# Mutating a minibinder against the RNF149 PA domain

The target is the PA domain of the Xenopus laevis E3 ubiquitin-protein ligase RNF149.

Target sequence: YIVPGTSAAAAAGPDSEWTQPWIALVARGGCTFKEKVFNAANRGASAVVIYNEAKSGNATVSMSHLGTGNTVVIMVSYPKGMEIMEPL

Starting binder: SKKLRKRLARKRYLKDKKNLRKLMKKVEKTGSLPVYIPRPVYENGKPYEEPRPQSFDTGIKIIKIILDALEENYKKVIN

The two are predicted to dock like this:
């Protein structure tokens, strides 16, 4: 969703989903999974990828029920998250 | 029920797979895939969030990794 404070946010625009698609890569922890998903989806993310903590090894947590609309929501293990981050 | 859960999981998997394929087509047209990694709040209380644009090849590779993970998670649900 568009951040108040308006003229800079309108110019900067992650709100501009019509310009290019993007994805969010979010670490587990801090706020709730639901909050992470809503924040990214409201800003027009095509996918939200949440990766587990390093200490969890290959473990994953099921969160397929958190998907909303057309935004893809997936939880991955820490090593899988690092595979996604590696090309960055 | 277990049967209902598997049917819902299949519907979600097919929808998510379709949406990821649509994303891949858009990346082919735009030539990049921005990846947003939220960061913790700084000491001055303002969040620092910086998208990292990725090249076409990197963007497609990332989407394929996500597709593989989606299938892997789906297989765990239906087993």
């Amino acid at each position: 969703y568009i951040v108040p404070g308006t003229s800079a946010a309108a110019a900067a625009g992650p709100d501009s989903e019509w310009t290019q698609p993007w994805i969010a890569l979010v670490a587990r922890g801090g706020c709730t999974f639901k909050e992470k998903v809503f924040n990214a989806a409201n800003r027009g993310a095509s996918a939200v990828v949440i990766y587990n903590e390093a200490k969890s090894g290959n473990a994953t947590v099921s969160m397929s029920h958190l998907g909303t609309g057309n935004t893809v929501v997936i939880m991955v293990s820490y090593p899988k998250g690092m595979e996604i981050m590696e090309p960055l | 029920s277990k049967k209902l859960r598997k049917r819902l999981a299949r519907k979600r998997y097919l929808k998510d797979k379709k949406n990821l394929r649509k994303l891949m087509k858009k990346v082919e047209k735009t030539g990049s895939l921005p990846v947003y990694i939220p960061r913790p709040v700084y000491e001055n209380g303002k969040p620092y969030e910086e998208p990292r644009p990725q090249s076409f090849d990197t963007g497609i590779k990332i989407i394929k990794i996500i597709l593989d993970a989606l299938e892997e998670n789906y297989k765990k649900v239906i087993n």

All structures and binding changes described here are computed predictions, and none has been measured.

## Step 1: Asn19Leu/Lys26Arg/Arg39Lys

In the binder's first helix, Asn19 lies against target Asn70 and hydrogen-bonds to its backbone, while Lys26 rests on target Pro21. Binder loop residue Arg39 has no lasting contact.

Predicted affinity is higher than for the starting design, so this variant becomes the running best. Leu19 gives up the hydrogen bond but touches both target Asn70 and Val72. Arg26 stays on target Pro21, and Lys39 remains free. The added hydrophobic contact may help, but no mutation is tested alone.

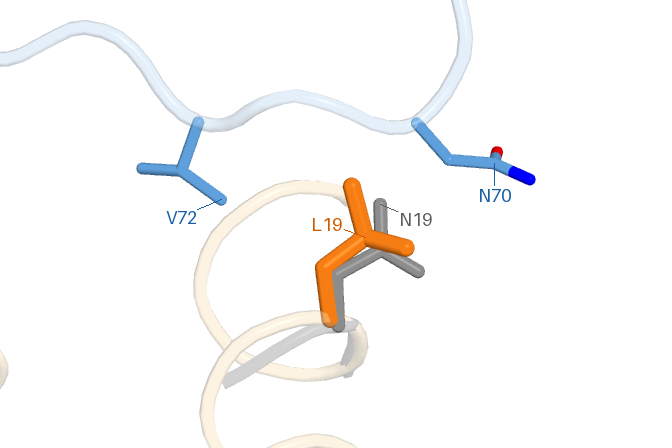
Asn19Leu beside target Asn70 and Val72, with the old side chain gray, the new one orange and target residues blue. Only one of the repeated predictions is pictured each time, with dashes for its possible hydrogen bonds; the description keeps to bonds found in a majority of the models.

## Step 2: Pro40Asp

Pro40 sits in a binder loop without a regular partner on the target.

The binder bearing Pro40Asp is predicted to perform like the running best and is not kept. Asp40 also makes no lasting contact, which probably explains why a charge is tolerated.

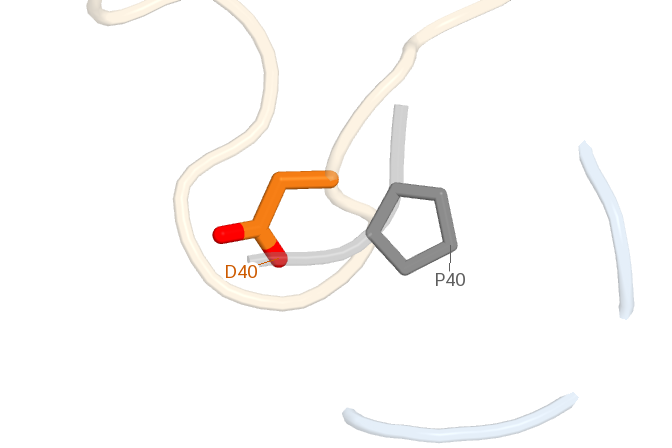
Pro40Asp, with no target residue near enough to draw.

## Step 3: Lys18Arg/Tyr42Asp/Tyr48Lys

Binder Lys18, in the first helix, is off the interface. The binder's loop residues Tyr42 and Tyr48 touch target Tyr1 and Thr6, respectively.

Following these mutations, predicted binding is reduced, and the running best stands. None of the new side chains engages the target consistently. Trading aromatic rings for charged groups likely removes useful packing, though this step cannot divide the blame.

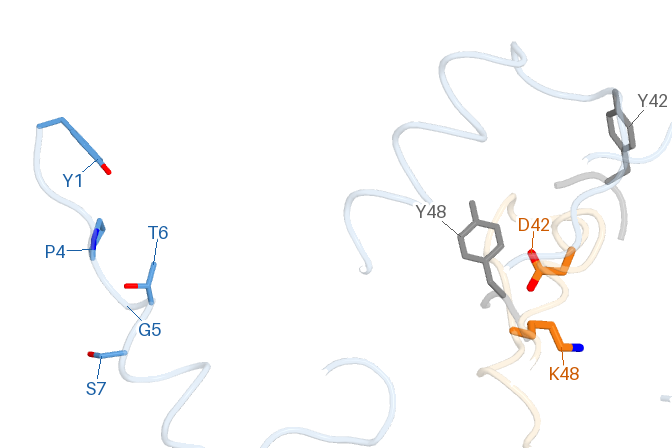
Tyr48Lys and Tyr42Asp with target Tyr1 and Pro4 through Ser7.

## Step 4: Thr58Arg

Thr58, in the binder's second helix, leans on target Pro87.

Versus the running best, Thr58Arg is expected to bind about equally well and is set aside. The arginine contacts target Ile84 and hydrogen-bonds to the backbone of target Glu83, Ile84 and Glu86. Meanwhile, the binder's first strand loses contacts with target Trp22 and Leu88, perhaps cancelling the gain.

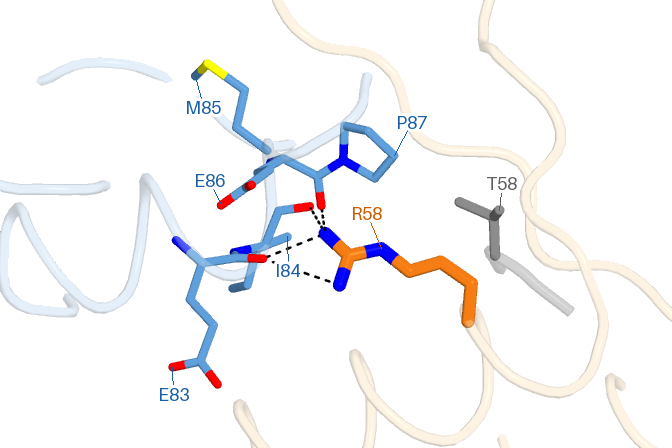
Thr58Arg with target Glu83 through Pro87.

## Step 5: Tyr48Lys

This mutation from step 3 now comes alone, replacing the binder loop tyrosine that touches target Thr6.

Built from the running best, the variant is the weaker predicted binder and is dropped. Lys48 finds no stable partner, suggesting that a flexible, charged chain cannot replace the ring's broad surface. This mutation could account for the loss in step 3, leaving the role of binder Tyr42 unresolved.

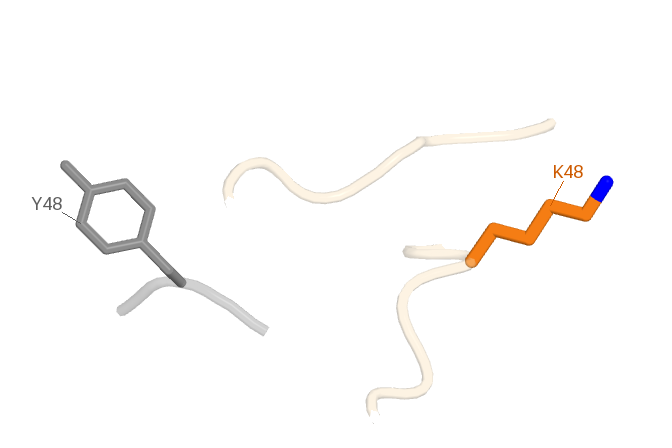
Tyr48Lys, with the old binder overlaid on the new pose and no target residue close enough to draw.

## Step 6: Arg26Tyr/Ala69Leu/Asn73Phe

Binder Arg26 rests on target Pro21. In the binder's second helix, Ala69 touches target Lys80 and Asn73 hydrogen-bonds to the backbone of target Met75.

Computed affinity is similar to that of the running best, which stays. The binder shifts, and Tyr26 adds a hydrogen bond to target Gln20. Leu69 reaches target Ile74, Val76 and Lys80, while Phe73 exchanges the backbone bond for packing against target Met63 and His65. Contacts lost around target Gln20 to Trp22 may offset the extra packing.

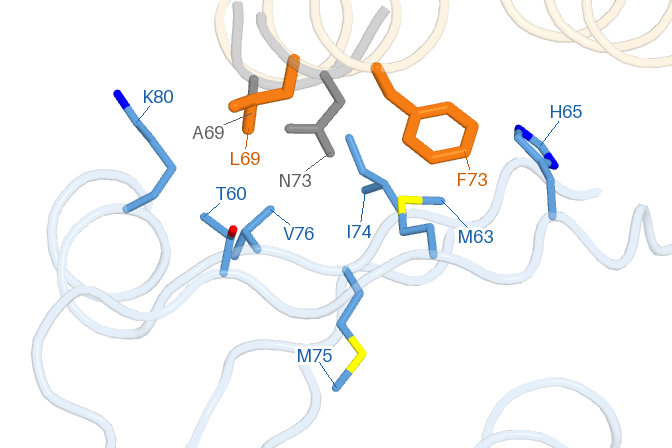
Ala69Leu and Asn73Phe with target residues including Met63, His65, Ile74, Met75, Val76 and Lys80.

## Step 7: Pro51Ile

Binder loop residue Pro51 makes no persistent contact.

The binder bearing Pro51Ile is modelled as matching the running best and is not adopted. Ile51 meets target Ile2 and Thr6, but the pose moves and contacts with target Gln20, His65 and Leu88 are lost elsewhere. It looks like an even trade.

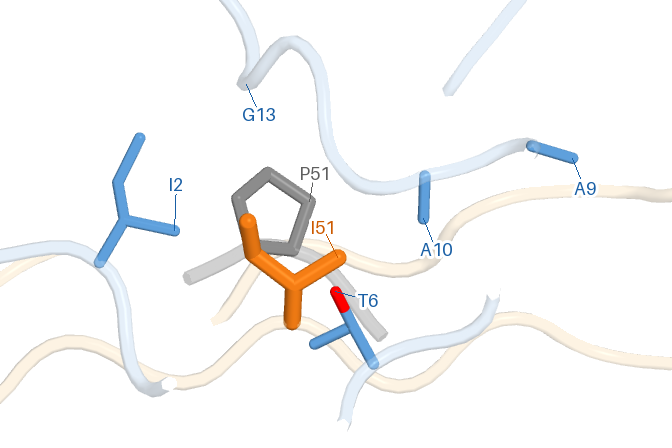
Pro51Ile with target Ile2, Thr6, Ala9, Ala10 and Gly13.

## Step 8: Asp16Leu/Leu20Met/Lys61Met

Asp16 and Leu20, a turn apart on the binder's first helix, both press against target Val72. Lys61, on its second helix, touches target Pro87.

Following these mutations, predicted binding is sharply reduced, and the variant is discarded. No reliable bound arrangement emerges, so there are no new contacts to interpret. Reshaping both side chains at target Val72 may spoil a close fit, but Lys61Met cannot be ruled out.

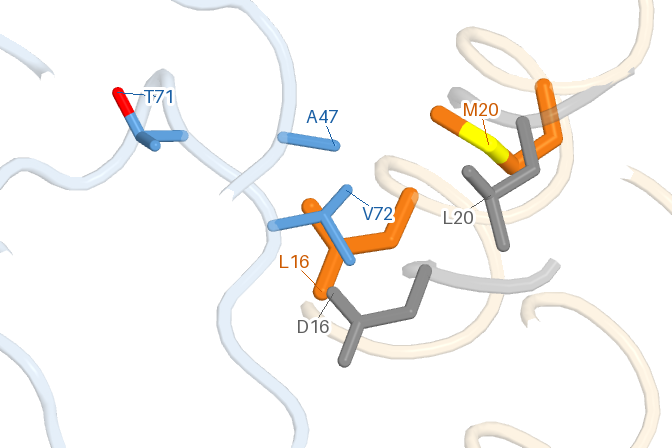
Asp16Leu and Leu20Met with target Ala47, Thr71 and Val72.

## Step 9: Pro34Asn

Pro34, in the binder's first strand, touches target Gln20 and Trp22 and pairs with the backbone of target Ile23.

Versus the running best, Pro34Asn is predicted to bind slightly better and takes its place. Asn34 keeps the contacts with target Trp22 and Ile23 and adds a backbone hydrogen bond to target Pro21. Proline has no backbone NH, so replacing it plausibly extends the strand pairing, a small benefit that need not be specific to asparagine.

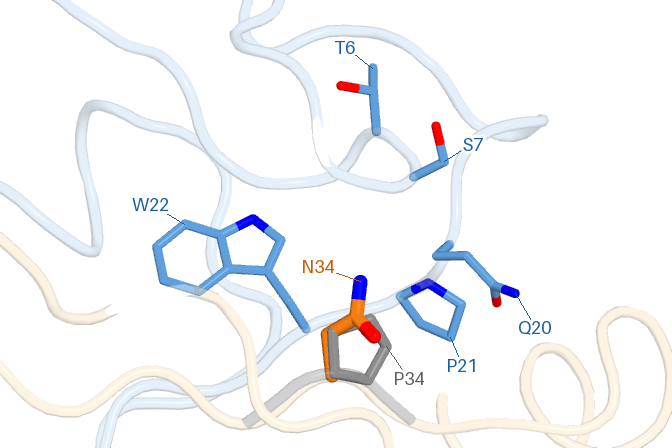
Pro34Asn with target Thr6, Ser7, Gln20, Pro21 and Trp22.

## Step 10: Lys15Arg/Lys22Arg/Ile65Leu

On the binder's first helix, Lys15 hydrogen-bonds to the backbone of target Gly69, and Lys22 is unengaged. Ile65, on its second helix, sits against target Lys80, Glu83 and Ile84.

This variant is predicted to be neither stronger nor weaker than the running best, which remains. Arg15 adds a bond to the backbone of target Thr68, Arg22 stays free, and Leu65 retains only target Ile84. Neither the extra bond nor the thinner packing shows in the net result.

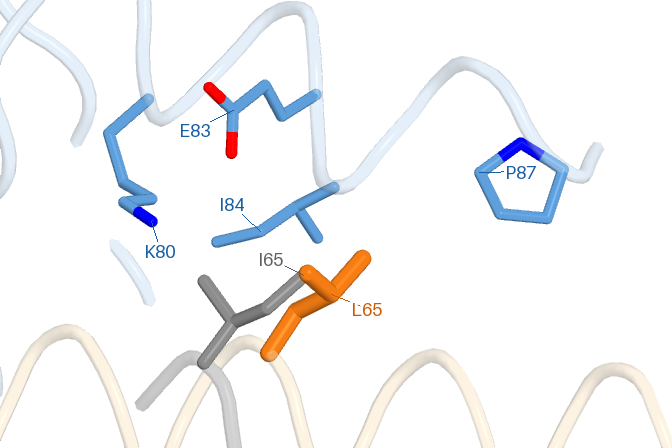
Ile65Leu with target Lys80, Glu83, Ile84 and Pro87.

## Step 11: Lys15Arg

Here only binder Lys15, which bonds to the backbone of target Gly69, changes.

Expected affinity is similar to that of the running best, so lysine stays. Arg15 again bonds to the backbone of target Thr68 and Gly69, and now also lies against the latter. Such bonds compete with water, which may be why an extra one buys little.

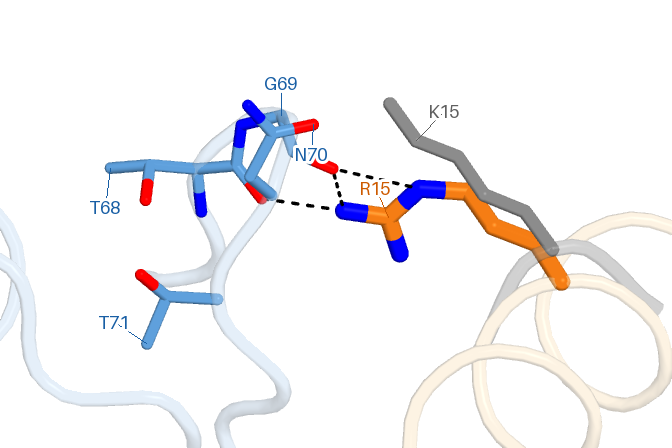
Lys15Arg with target Thr68 through Thr71.

## Step 12: Asp16Asn/Tyr36His/Pro38Gly

Binder Asp16 touches target Val72. Tyr36, in the binder's first strand, contacts target Pro4 and Trp22 and pairs with the backbone of target Ile23 and Leu25. Pro38, in the following loop, touches target Val26 and Lys36.

The binder bearing these mutations performs like the running best in the prediction and is not retained. Asn16 still meets target Val72. His36 preserves the pairing and touches target Tyr1, Trp22 and Ala24. Gly38 swaps proline's packing for a backbone bond to target Leu25, with no evident net benefit in this combination.

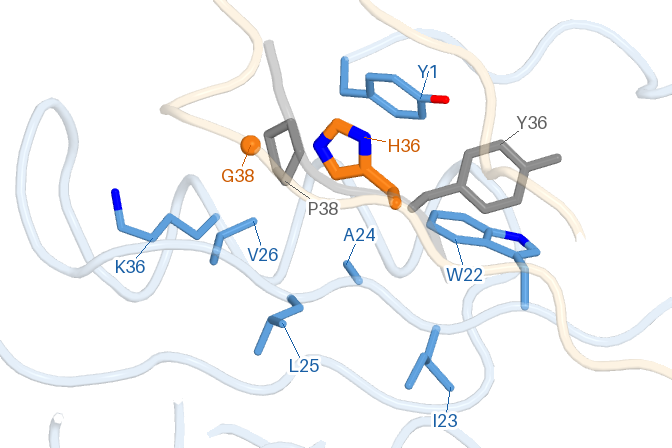
Tyr36His and Pro38Gly with target Tyr1, Trp22 through Val26, and Lys36.

## Step 13: Leu19Asn/Tyr36Arg/Pro47Ile

Binder Leu19 contacts target Asn70 and Val72, and binder Tyr36 lies against target Pro4 and Trp22. Pro47, in the binder's loop, only grazes target Arg43.

Following these mutations, modelled binding is essentially unaltered, and the running best holds. Asn19 regains its bond to the backbone of target Asn70, and Ile47 has no lasting partner. Arg36 keeps the strand pairing and forms a salt bridge with target Asp15. Either leucine at binder position 19 matters little alone, or the other mutations compensate for its removal.

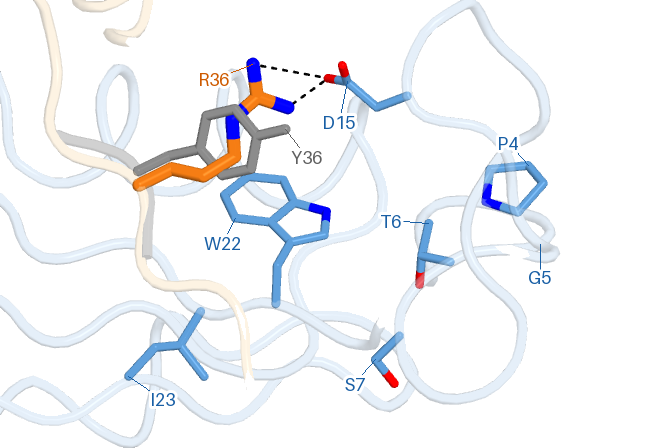
Tyr36Arg with target Pro4 through Ser7, Asp15, Trp22 and Ile23.

## Step 14: Arg12Gln

Arg12, in the binder's first helix, lies against target Ser64 and hydrogen-bonds to the backbone of target Ser64 and Gly67.

Versus the running best, Arg12Gln is predicted to bind about as well and is not carried forward. Gln12 still touches target Ser64 but loses the hydrogen bonds, suggesting that they contribute little.

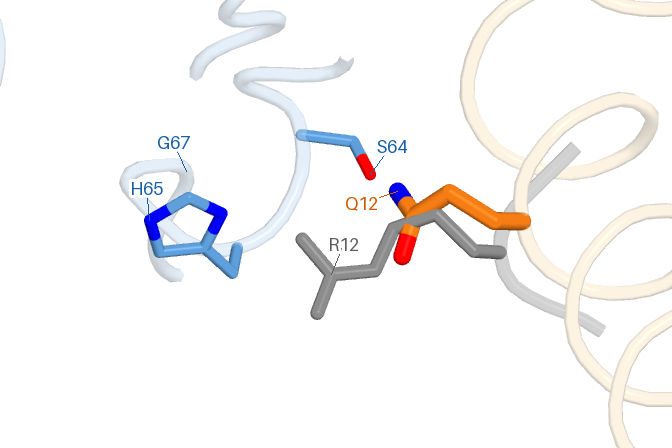
Arg12Gln with target Ser64, His65 and Gly67.

## Step 15: Arg26Lys/Asn34Pro/Pro38Ile

Binder Arg26 touches target Pro21 and hydrogen-bonds to target Thr19 and Ser46. Binder Asn34 pairs with target Pro21 and Ile23, and binder Pro38 contacts target Val26 and Lys36.

The variant is computed to be neither stronger nor weaker than the running best, which is kept. In a shifted pose, Lys26 retains only its packing and Pro34 loses the bond to target Pro21. Ile38 gains backbone bonds to target Leu25 and Ala27, so pairing added at one end of the strand may balance pairing lost at the other.

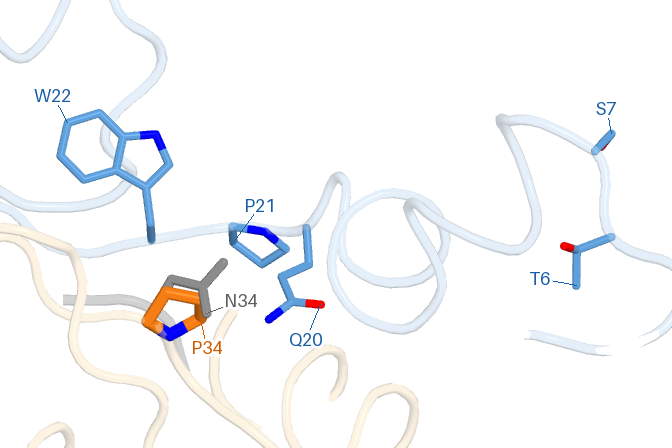
Asn34Pro with target Thr6, Ser7, Gln20, Pro21 and Trp22.

## Step 16: Tyr36Thr/Pro38Gly/Thr58Arg

Binder Tyr36 rests on target Pro4 and Trp22, binder Pro38 on target Val26 and Lys36, and binder Thr58 on target Pro87.

Predicted affinity is higher than for the running best, and all three mutations are carried forward. Thr36 keeps the strand pairing and the contact with target Trp22, Gly38 pairs with target Leu25, and Arg58 bonds to the backbone of target Glu83 and Ile84. Binder Tyr48 now settles against target Ala24 and Lys36.

Threonine suits strands, and arginine suits the exposed carbonyls at the end of a target helix. Thr58Arg alone and Pro38Gly in step 12's combination bring no predicted gain, so the cause could be Tyr36Thr or the mutations acting together.

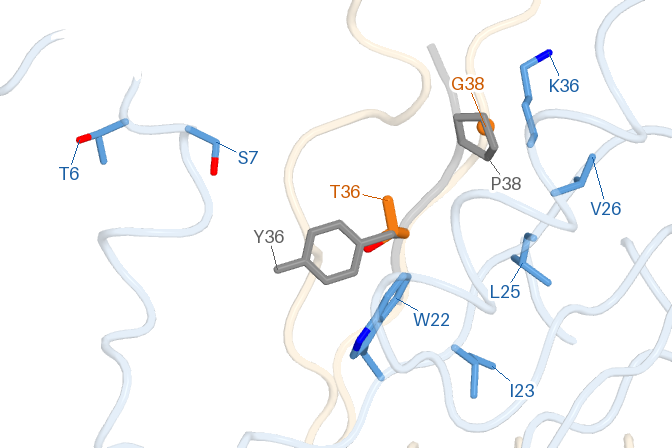
Tyr36Thr and Pro38Gly with target residues including Trp22, Ile23, Leu25, Val26 and Lys36.

## Step 17: Leu33Phe/Asn34Ser/Val35His

In the binder's first strand, Leu33 contacts target Pro21, Trp22 and Ile23, and Asn34 pairs with the backbone of target Pro21 and Ile23. Val35 nestles against target Ile23, Leu25 and Leu88.

The binder bearing these mutations is predicted to underperform the running best by a wide margin and is rejected. The pose changes: Phe33 meets target Asp15, Ser34 disengages, and His35 moves to target Gln20 and Pro21. Bulky rings, one of them polar, probably fit the aliphatic patch poorly and displace the strand, though no single mutation can be blamed.

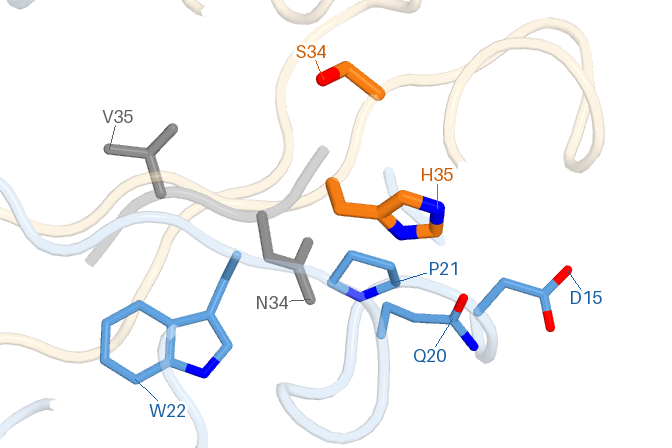
Val35His and Asn34Ser with target Asp15, Gln20, Pro21 and Trp22, the old binder overlaid on the new pose.

## Step 18: Arg26Asp/Thr36Tyr/Ile65Pro

Binder Arg26 touches target Pro21, and binder Thr36 touches target Trp22. Ile65, midway along the binder's second helix, meets target Lys80, Glu83 and Ile84.

Following these mutations, predicted binding is greatly reduced, so the running best stays. The binder shifts, Asp26 only brushes target Pro21, and Pro65 loses target Lys80, although Tyr36 gains target Trp18, Ala24 and Arg43. Proline distorting the helix is a likely cause, but the charge reversal and the return to tyrosine may contribute.

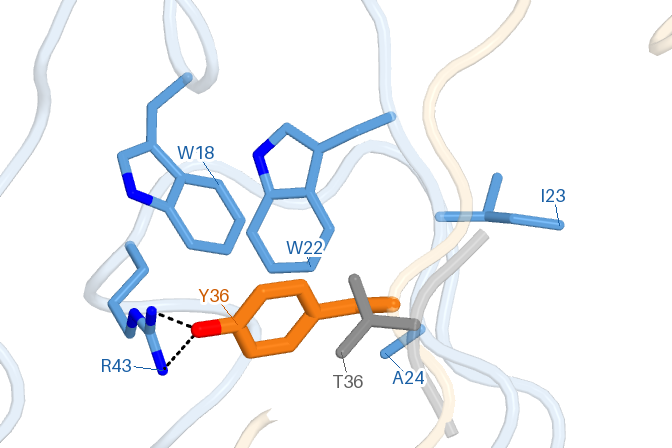
Thr36Tyr with target Trp18, Trp22, Ile23, Ala24 and Arg43.

## The best design and what this target wants

The overall best comes from step 16 and is predicted to bind far better than the start, with a confidently modelled interface. It carries Asn19Leu/Lys26Arg/Pro34Asn/Tyr36Thr/Pro38Gly/Arg39Lys/Thr58Arg.

Final binder: SKKLRKRLARKRYLKDKKLLRKLMKRVEKTGSLNVTIGKPVYENGKPYEEPRPQSFDRGIKIIKIILDALEENYKKVIN

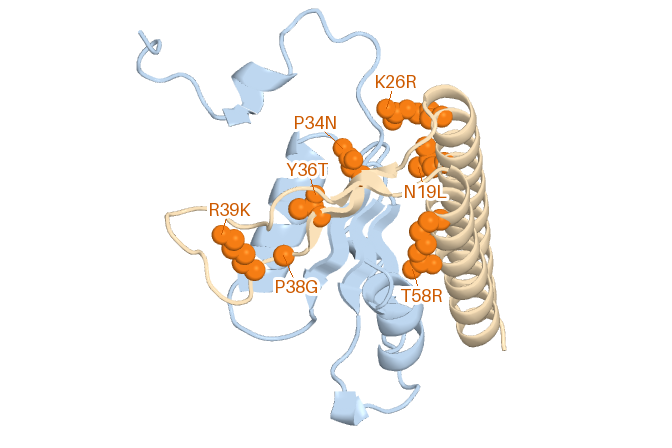
The whole final complex, with the target pale blue, the binder pale orange and side chains that differ from the start as orange spheres.

The predictions favor a binder whose backbone at positions 34, 36 and 38 pairs with target Pro21, Ile23 and Leu25. A free backbone NH at 34 seems to help slightly. Position 36 tolerates varied side chains, and the best combination has Thr36 with Gly38 and Arg58. Aliphatic binder residues Leu33, Val35 and Ile37 cover the hydrophobic surface around target Ile23, Leu25 and Leu88.

Around that strand, the favored binder places Asp16, Leu19 and Leu20 against target Val72, rests aliphatic side chains at 62 and 65 on target Ile84, and keeps the aromatic Tyr48 in its loop. Extra hydrogen bonds from binder positions 12 and 15 make little predicted difference.

The clearest single mutation to avoid is Tyr48Lys. The largest predicted losses come from combinations, so the other warnings are less certain: avoid bulky rings at binder positions 33 and 35, reshaping 16 and 20 together, and proline within the second helix.